User: The target is a CENP-V/GFA domain-containing protein from leotiomyceta, possibly just one domain of it: MQVGGCSIESVTTTTGSCLCNACTYAYTGSPALKAICHCISCRKISGGSNTVNYAVPEGNFSVTGGSPKSFSKDHEYGMVLTVFFCPDCGSTLWKEATAEQLKGFKLVQAGTLTESEKLDDGVDAEFYTTTRVPWLVALSGVDKRAEF

The starting binder is an antibody Fv: VH: QVQLQQSDAELVKPGASVKISCKASGYTSDNPFDHWAKQKPEQGLEWIGYISPKNDKVKYNEKFKGKATLTADKSSSTAYMQLNSLTSEDSAVYFCKRENTKHWGQGTTLTVSS VL: DIQMTQSPASLSVSVGETVTITCRASENTYAFLAWYQQKQGKSPQLLVYAAYQKADGVPSRFSGSGSGTQYSLKINSLQSEDFGSYYCQHSISGPFTFGGGTRLEIK

Co-folded model of the target and the binder:
């Protein structure tokens, strides 16, 4: 017989924040997908070679502090990409896209998680692998997609 | 409020080609893709492909490469699907759908008969 | 290509019953999955997206669940307007294939 929905193991809460802690968020449960995106827009968003994204169902996500600002731009692959960031320190917290396949998800930027060790669990997939910088080795044992 | 109006039903002979249109009204520049699907009588839906009206990028289900050609005319807000070398297996209702809208086009019935 | 296997193919039920329709993917779709309702002679309409999220105006008796390669659409306390066909579709990467459909008929 299963224990009811208020059991100890039924729901987890994960929190995140920008660098200055003015903007904070939380989500419940697990991300649906953990993915590295190598597209050119993601290089500019992170200021590095890629982004690490946790696709969280939108109903599980909430802003818990501050007022993130947004910026939208046409993505090179035919969608509109919106980034949400702290107006004080500039940290990107999550992004959204208008492609129907991404509707209903918040793409949380995994580097902003409060518990940094959650990144140790790895990722499920790499996307836009045709633009992975050549000095980064493809991860073994993960799904690989040229495009989303 | 985007509405999609498809061209009228077609009755054609085997071997012919047809071009089905899908005209959007209330169109905005933010709509990313037009998708197409096929539904044969008493059967399910098959995804044919999409075209991006922004940059004309096209992706096809491999099953429909060579059968279907997707194009768009931005000046008239109209997407097109051409079907070639028609056989009775192509008799179906064809739908267009714009991403981020809840409604599809009304469907275009294609009947291929000798 | 990811293949979607939907079951059952058809189902006869009475108003007030609870129905579960399942969709199995040949590969993990990571909840990038939608459910559509199509009434006879009409275009499909979106019911659920992102596996769990009800589209605007969809009654609370509809719910989506599942993960990985197995997903379900549940209809609690079926109403007369719910009869018709139901399809799943994945959206993790193209081609965005549909399940074979489930026809829901009045018993």
């Amino acid at each position: 017989m299963q224990v009811g929905g208020c059991s100890i193991e039924s729901v987890t809460t994960t929190t995140g924040s920008c660098l200055c802690n003015a903007c904070t968020y939380a989500y419940t449960g697990s991300p649906a997908l953990k993915a590295i995106c190598h597209c050119i827009s993601c290089r500019k968003i992170s200021g590095g070679s890629n982004t690490v994204n946790y696709a969280v169902p939108e109903g599980n996500f909430s802003v818990t502090g501050g007022s993130p600002k947004s910026f939208s731009k046409d993505h090179e692959y035919g969608m509109v990409l919106t980034v949400f960031f702290c107006p004080d320190c500039g940290s990107t917290l999550w992004k959204e896209a208008t492609a129907e396949q991404l509707k209903g998800f918040k793409l949380v930027q995994a580097g902003t998680l409060t518990e940094s060790e959650k990144l140790d669990d790895g990722v499920d997939a790499e996307f836009y692998t045709t633009t992975r910088v050549p000095w980064l080795v493809a991860l073994s044992g993960v799904d690989k997609r040229a495009e989303f | 409020q985007v509405q999609l109006q498809q061209s009228d039903a077609e009755l054609v002979k085997p071997g012919a080609s047809v071009k089905i249109s899908c005209k959007a009204s209330g169109y905005t520049s933010d709509n990313p893709f037009d998708h197409w699907a096929k539904q044969k009588p008493e059967q399910g839906l098959e995804w044919i492909g999409y075209i991006s009206p922004k940059n004309d990028k096209v992706k096809y289900n491999e099953k429909f490469k060579g059968k279907a050609t997707l194009t768009a005319d931005k000046s008239s807000s109209t997407a097109y699907m051409q079907l070639n070398s028609l056989t009775s297996e192509d008799s179906a209702v064809y739908f267009c759908k714009r991403e981020n809208t809840k409604h599809w086009g009304q469907g275009t019935t294609l009947t291929v008969s000798s | 290509d990811i293949q979607m296997t939907q079951s059952p193919a058809s189902l006869s039920v009475s108003v007030g019953e609870t129905v579960t329709i399942t969709c199995r993917a040949s590969e993990n779709t990571y909840a990038f999955l939608a459910w559509y309702q199509q009434k006879q002679g009409k275009s499909p309409q979106l019911l659920v997206y992102a596996a769990y999220q009800k589209a605007d105006g969809v009654p609370s008796r509809f719910s989506g669940s599942g993960s990985g390669t197995q997903y379900s659409l549940k209809i609690n306390s079926l109403q007369s307007e719910d009869f018709g066909s139901y399809y799943c579709q994945h959206s993790i990467s193209g081609p965005f294939t549909f399940g074979g459909g489930t026809r829901l008929e009045i018993k």

How does it sit?

Advisor: Every structure and outcome here is computed, with no affinity measured. I number the heavy chain (HC) and light chain (LC) sequentially along each.

Both chains meet the target loop from Thr98 to Gly104. HC Lys97 forms a salt bridge with target Glu100, while LC Phe32 lies against target Leu33, Gln101, Leu102 and Phe105. On one flank, HC Phe33 and Lys54 meet target Gly78 and Asp74. On the other, LC Tyr30 and Ser93 reach target Asp143 and Arg145.

User: The first round is HC Glu99Asp. The glutamate touches target Ala99 and Glu100 and hydrogen-bonds to the latter's backbone, despite their like charges. What happens?

Advisor: Computed binding goes up, and this becomes the parent sequence. Aspartate keeps those contacts, including the nearby like charge. HC Asn100 and LC Ser91 add backbone hydrogen bonds to target Glu100 and Gln101, so the shorter side chain may let the loops settle closer.

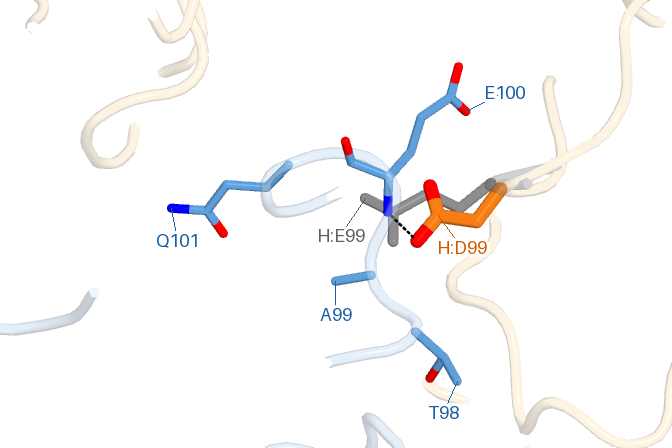
HC Glu99Asp by target Thr98 to Gln101, with the old side chain gray, the new one orange and target residues blue. Only one of the repeated predictions is pictured each time, with dashes for its possible hydrogen bonds; the text follows the consensus of the predictions, so the two can differ.

User: What about LC Ile92Tyr? Isoleucine rests on target Phe127, with a backbone hydrogen bond to target Gln101.

Advisor: Computed binding holds about level, so the parent sequence stays. Tyrosine touches target Leu33, Phe127 and Phe148 and hydrogen-bonds to target Asp143. LC Tyr30 loses its own bond to that aspartate, so the exchange may cancel out.

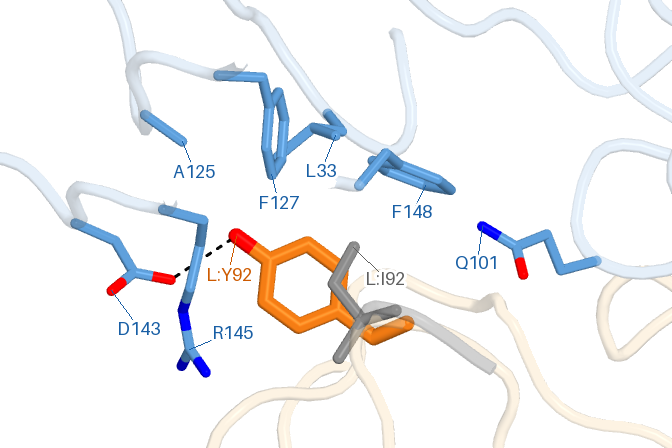
LC Ile92Tyr among target Leu33, Phe127, Asp143 and Phe148.

User: Next come HC Asp30Tyr and LC Tyr30Lys together. The aspartate has a backbone hydrogen bond to target Thr98. The tyrosine contacts target Leu33 and Asp124 and bonds to Asp143.

Advisor: The pair brings a large predicted loss and is dropped. No reliable pose emerges. Lysine might complement the target's aspartates but lacks a flat ring to cover the leucine; still, either edit could be responsible.

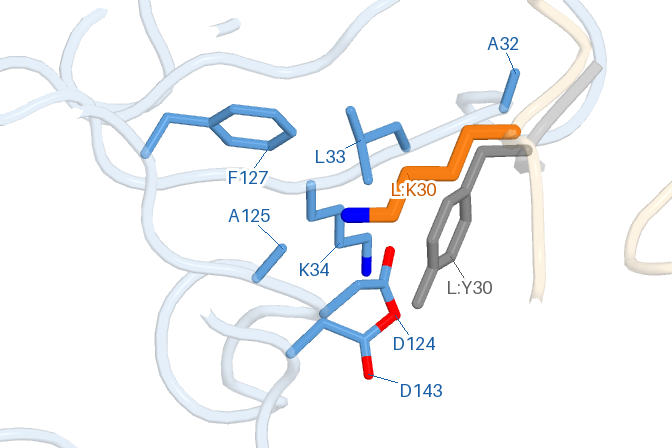
LC Tyr30Lys near target Leu33, Asp124 and Asp143, with the variant laid onto the earlier pose.

User: And HC Arg98Tyr with LC Tyr30Leu? The arginine only grazes target Glu100, and the tyrosine has the contacts just described.

Advisor: This design is far less likely to bind, by the model, and the parent sequence stands. Its placement is too uncertain to read contacts from. Losing the LC ring may matter, but the HC edit clouds that inference.

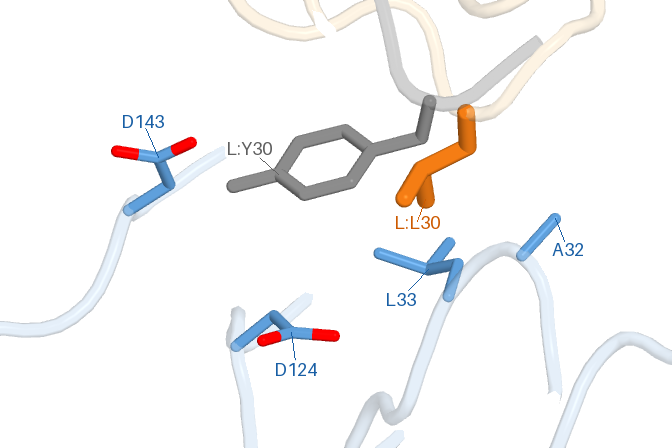
LC Tyr30Leu near target Ala32, Leu33, Asp124 and Asp143, with the variant overlaid on the earlier pose.

User: LC Ser91 lies against target Gln101 and bonds to it through the backbone. How does LC Ser91Val fare?

Advisor: It gives a predicted gain and joins the parent sequence. Valine keeps both interactions, since a backbone bond needs no side-chain hydroxyl. Its branched, nonpolar shape may fill the space better, though the contacts show no clear cause.

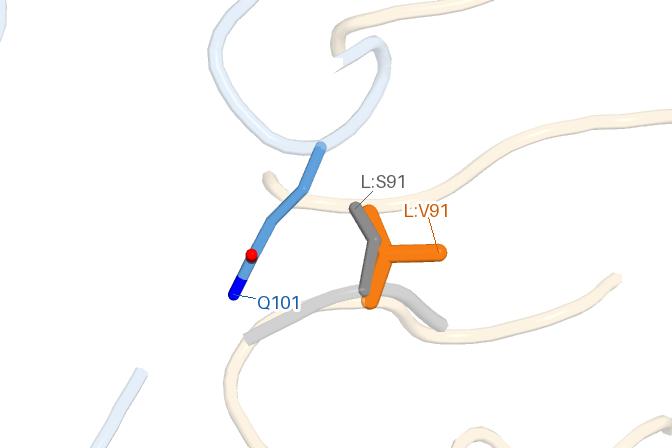
LC Ser91Val beside target Gln101.

User: Now HC Ser52Arg and LC Tyr49Phe. The serine brushes target Tyr77 and Gly78; the tyrosine, a framework residue, rests on target Lys103 and Gly104.

Advisor: Computed binding goes down sharply, and neither edit is kept. The model finds no dependable pose. Arginine may crowd a spot suited to a small residue, or the missing tyrosine hydroxyl may matter; this round cannot separate them.

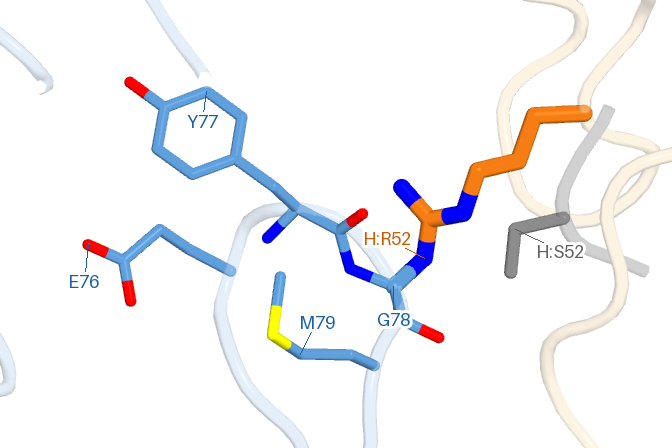
HC Ser52Arg beside target Glu76, Tyr77, Gly78 and Met79.

User: What of LC Ile92Tyr with LC Gly94Tyr? Isoleucine meets target Gln101 and Phe127, and glycine is just within reach of target Phe148.

Advisor: The model rates this more likely to bind, and both edits enter the parent sequence. LC Tyr92 contacts target Leu33 and Arg145, with a hydrogen bond to Asp143 and a backbone bond to Arg145. LC Tyr94 hydrogen-bonds to target Tyr77. The long, polar-tipped rings plausibly tie both flanks together. LC Ile92Tyr alone was neutral, but that was before LC Val91, so the credit stays with the pair.

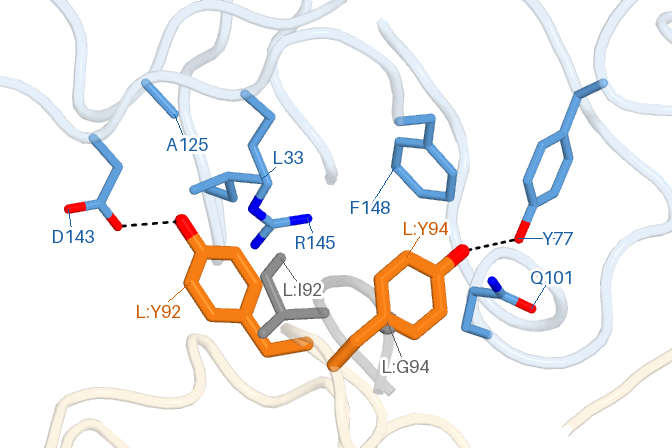
LC Ile92Tyr and Gly94Tyr with target Leu33, Tyr77, Asp143 and Arg145.

User: HC Tyr50 leans on target Tyr77. What does HC Tyr50Val do?

Advisor: The result is a predicted loss, so tyrosine stays. Valine makes no lasting target contact, probably because it is too short to reach the target's ring.

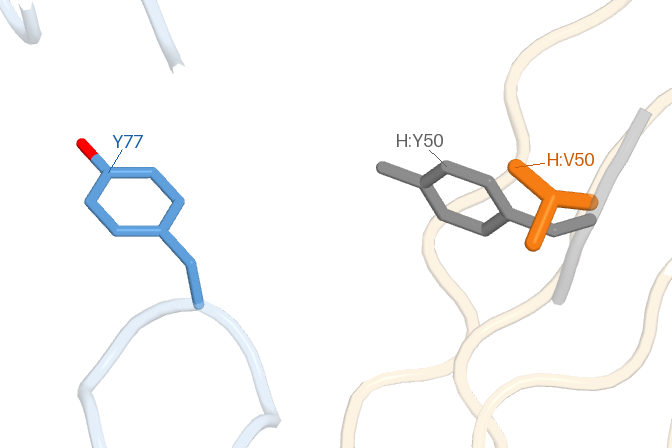
HC Tyr50Val near target Tyr77.

User: And LC Phe32Met, replacing the ring against target Leu33, Gln101, Leu102 and Phe105?

Advisor: There is little change in computed binding, and the parent sequence keeps phenylalanine. Methionine retains only target Phe105, while LC Tyr36 gains a hydrogen bond to target Glu100. That bond may offset the lost packing.

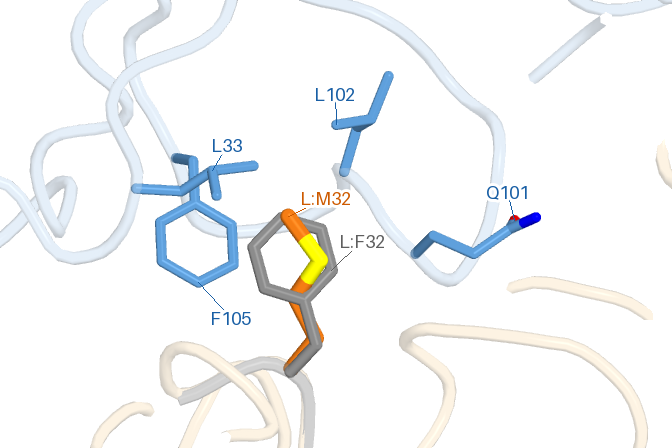
LC Phe32Met among target Leu33, Gln101, Leu102 and Phe105.

User: Consider LC Tyr30Leu alone. The tyrosine now covers target Ala32, Leu33 and Asp124.

Advisor: Computed binding goes down steeply, and the edit is discarded. The pose shifts, leaving leucine against target Ala125, Phe127 and Asp143, and the HC contacts rearrange too. The tyrosine appears to help position the whole Fv, which a nonpolar side chain alone does not achieve.

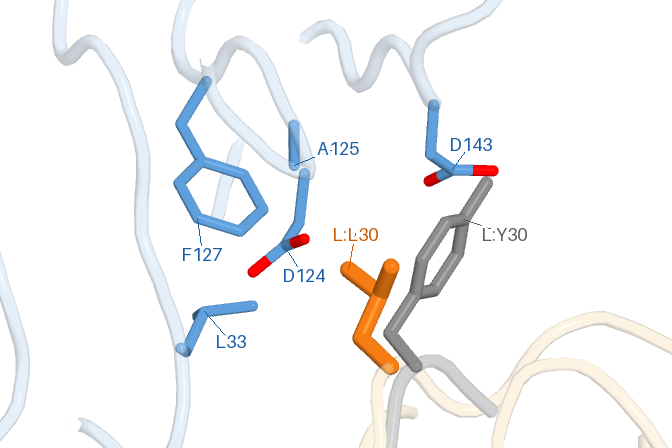
LC Tyr30Leu by target Leu33, Ala125, Phe127 and Asp143, with the old binder laid onto the new pose.

User: What about LC Tyr30Thr, at that same patch of target Ala32, Leu33 and Asp124?

Advisor: That is a large predicted loss, leaving the parent sequence unchanged. No trustworthy pose forms. Threonine offers a hydroxyl without the reach or flat face, which suggests the ring matters, as the leucine and lysine variants also hint.

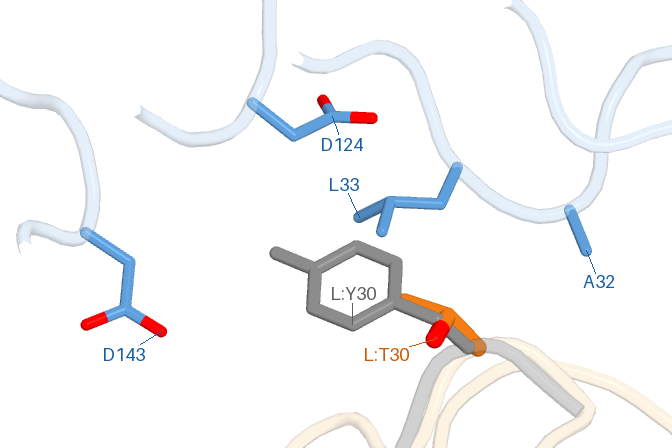
LC Tyr30Thr near target Ala32, Leu33, Asp124 and Asp143.

User: LC Tyr92 touches target Leu33 and Arg145 and hydrogen-bonds to Asp143 and Arg145. How does LC Tyr92Phe compare?

Advisor: By the model it is much less likely to bind, so tyrosine remains. Phenylalanine sits on target Leu33 and Phe127 and loses both bonds. LC Tyr30 picks up target Asp143, but that does not make up for it. Only a hydroxyl is removed, so it probably holds the ring in place in this design.

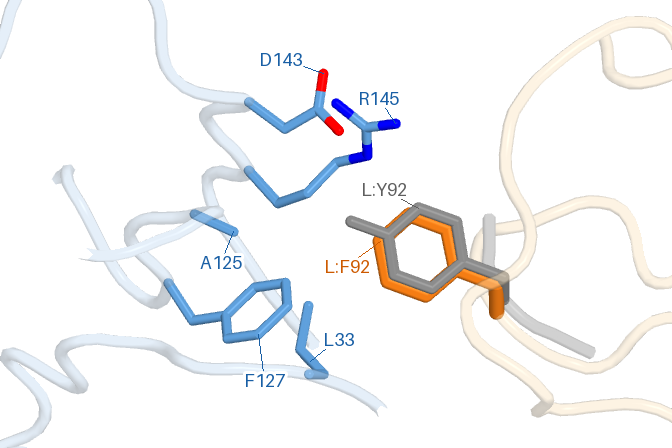
LC Tyr92Phe among target Leu33, Phe127, Asp143 and Arg145.

User: Next is LC Ala31Asn. The alanine's methyl group touches target Phe105.

Advisor: Computed binding goes down a long way, and alanine is retained. Asparagine contacts target Ala32 instead, and the distant salt bridge from HC Lys57 to target Glu147 disappears. A larger, polar group probably fits poorly beside the phenylalanine and disturbs the wider interface.

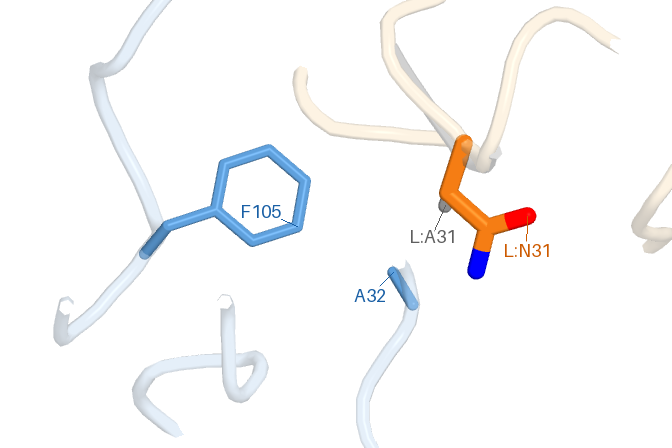
LC Ala31Asn near target Ala32 and Phe105.

User: And HC Asp30Leu with LC Ala31Met? The aspartate rests on target Thr98 with a backbone hydrogen bond, and the alanine meets target Phe105.

Advisor: Together they give a predicted loss and are set aside. Leucine moves to target Val80, and methionine to target Ala32 and Pro57. Like asparagine, methionine leaves target Phe105, consistent with a preference for something small, though the HC edit may contribute.

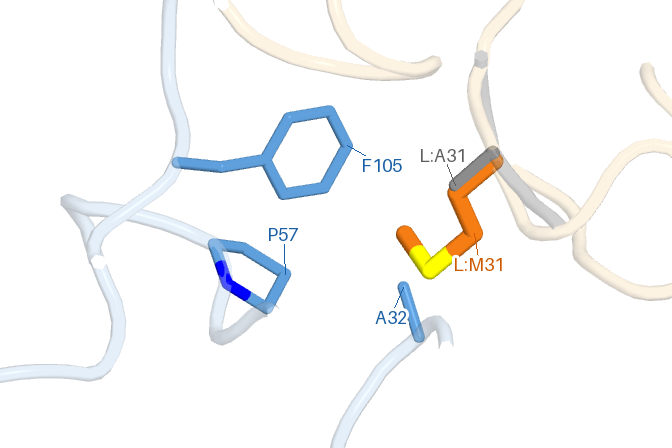
LC Ala31Met near target Ala32, Pro57 and Phe105.

User: HC Arg98 makes only glancing contact with target Glu100. What follows from HC Arg98Thr?

Advisor: The design is less likely to bind, by the model, so arginine stays. Threonine has no persistent target contact, while HC Asp30 and Asn31 lose their bonds to target Thr98 and Asp74. The arginine may support the binder's loop arrangement indirectly.

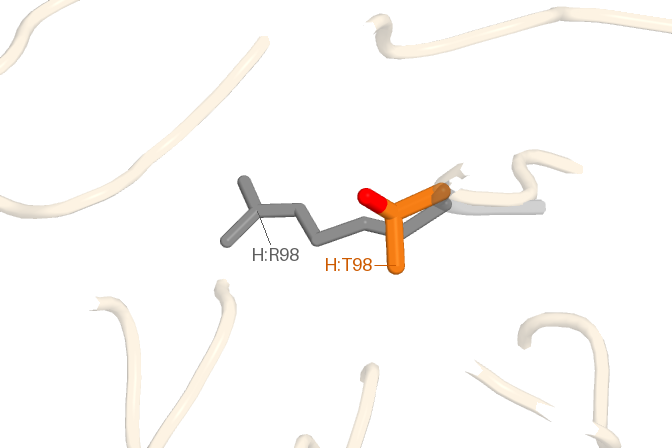
HC Arg98Thr, with no target residue close enough to draw.

User: What about HC Asn31Ser? Asparagine hydrogen-bonds to target Asp74 and touches target Met79 and Val80.

Advisor: Computed binding goes up, and the parent sequence takes the serine. It makes no stable target contact itself, but neighboring HC Pro32 now nestles against target Met79, Thr98 and Ala99. The smaller residue seems to let the proline seat, outweighing the lost hydrogen bonds, including that from HC Asp30 to target Thr98.

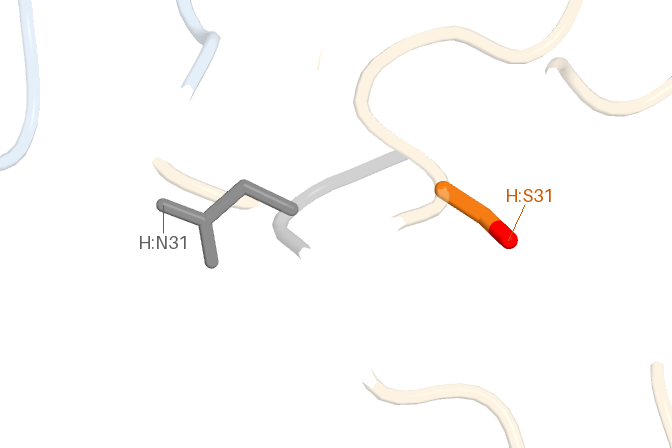
HC Asn31Ser, with the old binder laid onto the new pose and no target residue near enough to draw.

User: And HC Pro32His, changing that proline against target Met79, Thr98 and Ala99?

Advisor: A predicted loss follows, and proline stays. Histidine makes a backbone-to-backbone hydrogen bond with target Gly78 but gives up the packing, and HC Asp99 loses its bond to the backbone of target Glu100. Proline's compact, rigid ring probably suits this spot better.

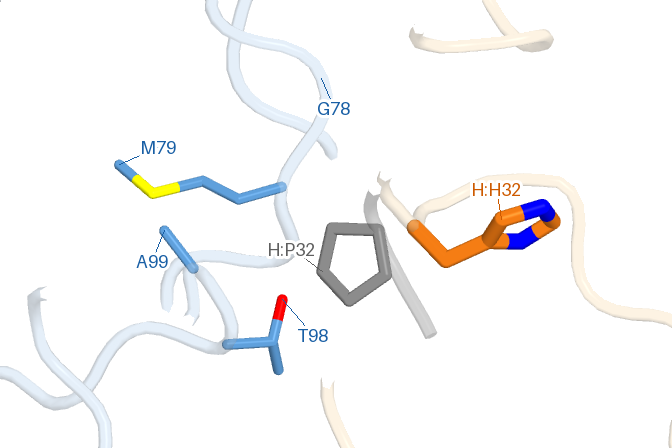
HC Pro32His among target Gly78, Met79, Thr98 and Ala99.

User: Which design comes out best overall?

Advisor: The one carrying HC Asn31Ser and Glu99Asp with LC Ser91Val, Ile92Tyr and Gly94Tyr. It is a large predicted gain over the start, and its interface is modelled with confidence.

Its sequence is: VH: QVQLQQSDAELVKPGASVKISCKASGYTSDSPFDHWAKQKPEQGLEWIGYISPKNDKVKYNEKFKGKATLTADKSSSTAYMQLNSLTSEDSAVYFCKRDNTKHWGQGTTLTVSS VL: DIQMTQSPASLSVSVGETVTITCRASENTYAFLAWYQQKQGKSPQLLVYAAYQKADGVPSRFSGSGSGTQYSLKINSLQSEDFGSYYCQHVYSYPFTFGGGTRLEIK

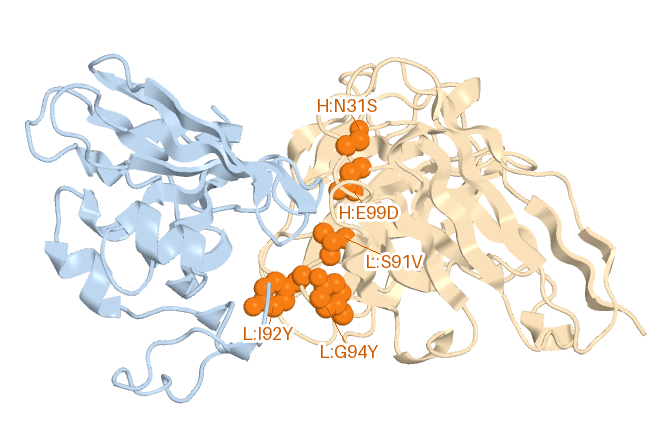
The whole final complex, with the target pale blue, the binder pale orange and side chains that differ from the start as orange spheres.

User: What does this target want from a binder?

Advisor: The predictions favor a close fit around the target loop from Thr98 to Gly104: short HC Asp99 bonding to its backbone, LC Val91 against target Gln101, and compact HC Pro32 beside a small HC Ser31. The salt bridges from HC Lys54, Lys57 and Lys97 to target Asp74, Glu147 and Glu100 appear in both the starting and final designs, though those lysines are untested.

On the flanks, they favor tyrosines. LC Tyr30 covers target Ala32, Leu33 and Asp124, LC Tyr92 offers a hydroxyl to target Asp143, and HC Tyr50 and LC Tyr94 are placed to meet target Tyr77. Target Phe105 suits small LC Ala31 and a hydrophobic LC residue 32, where methionine is tolerated.

They disfavor replacing LC Tyr30, removing the hydroxyl of LC Tyr92, enlarging LC Ala31 or HC Pro32, and shortening HC Tyr50 or Arg98, even though that arginine hardly meets the target.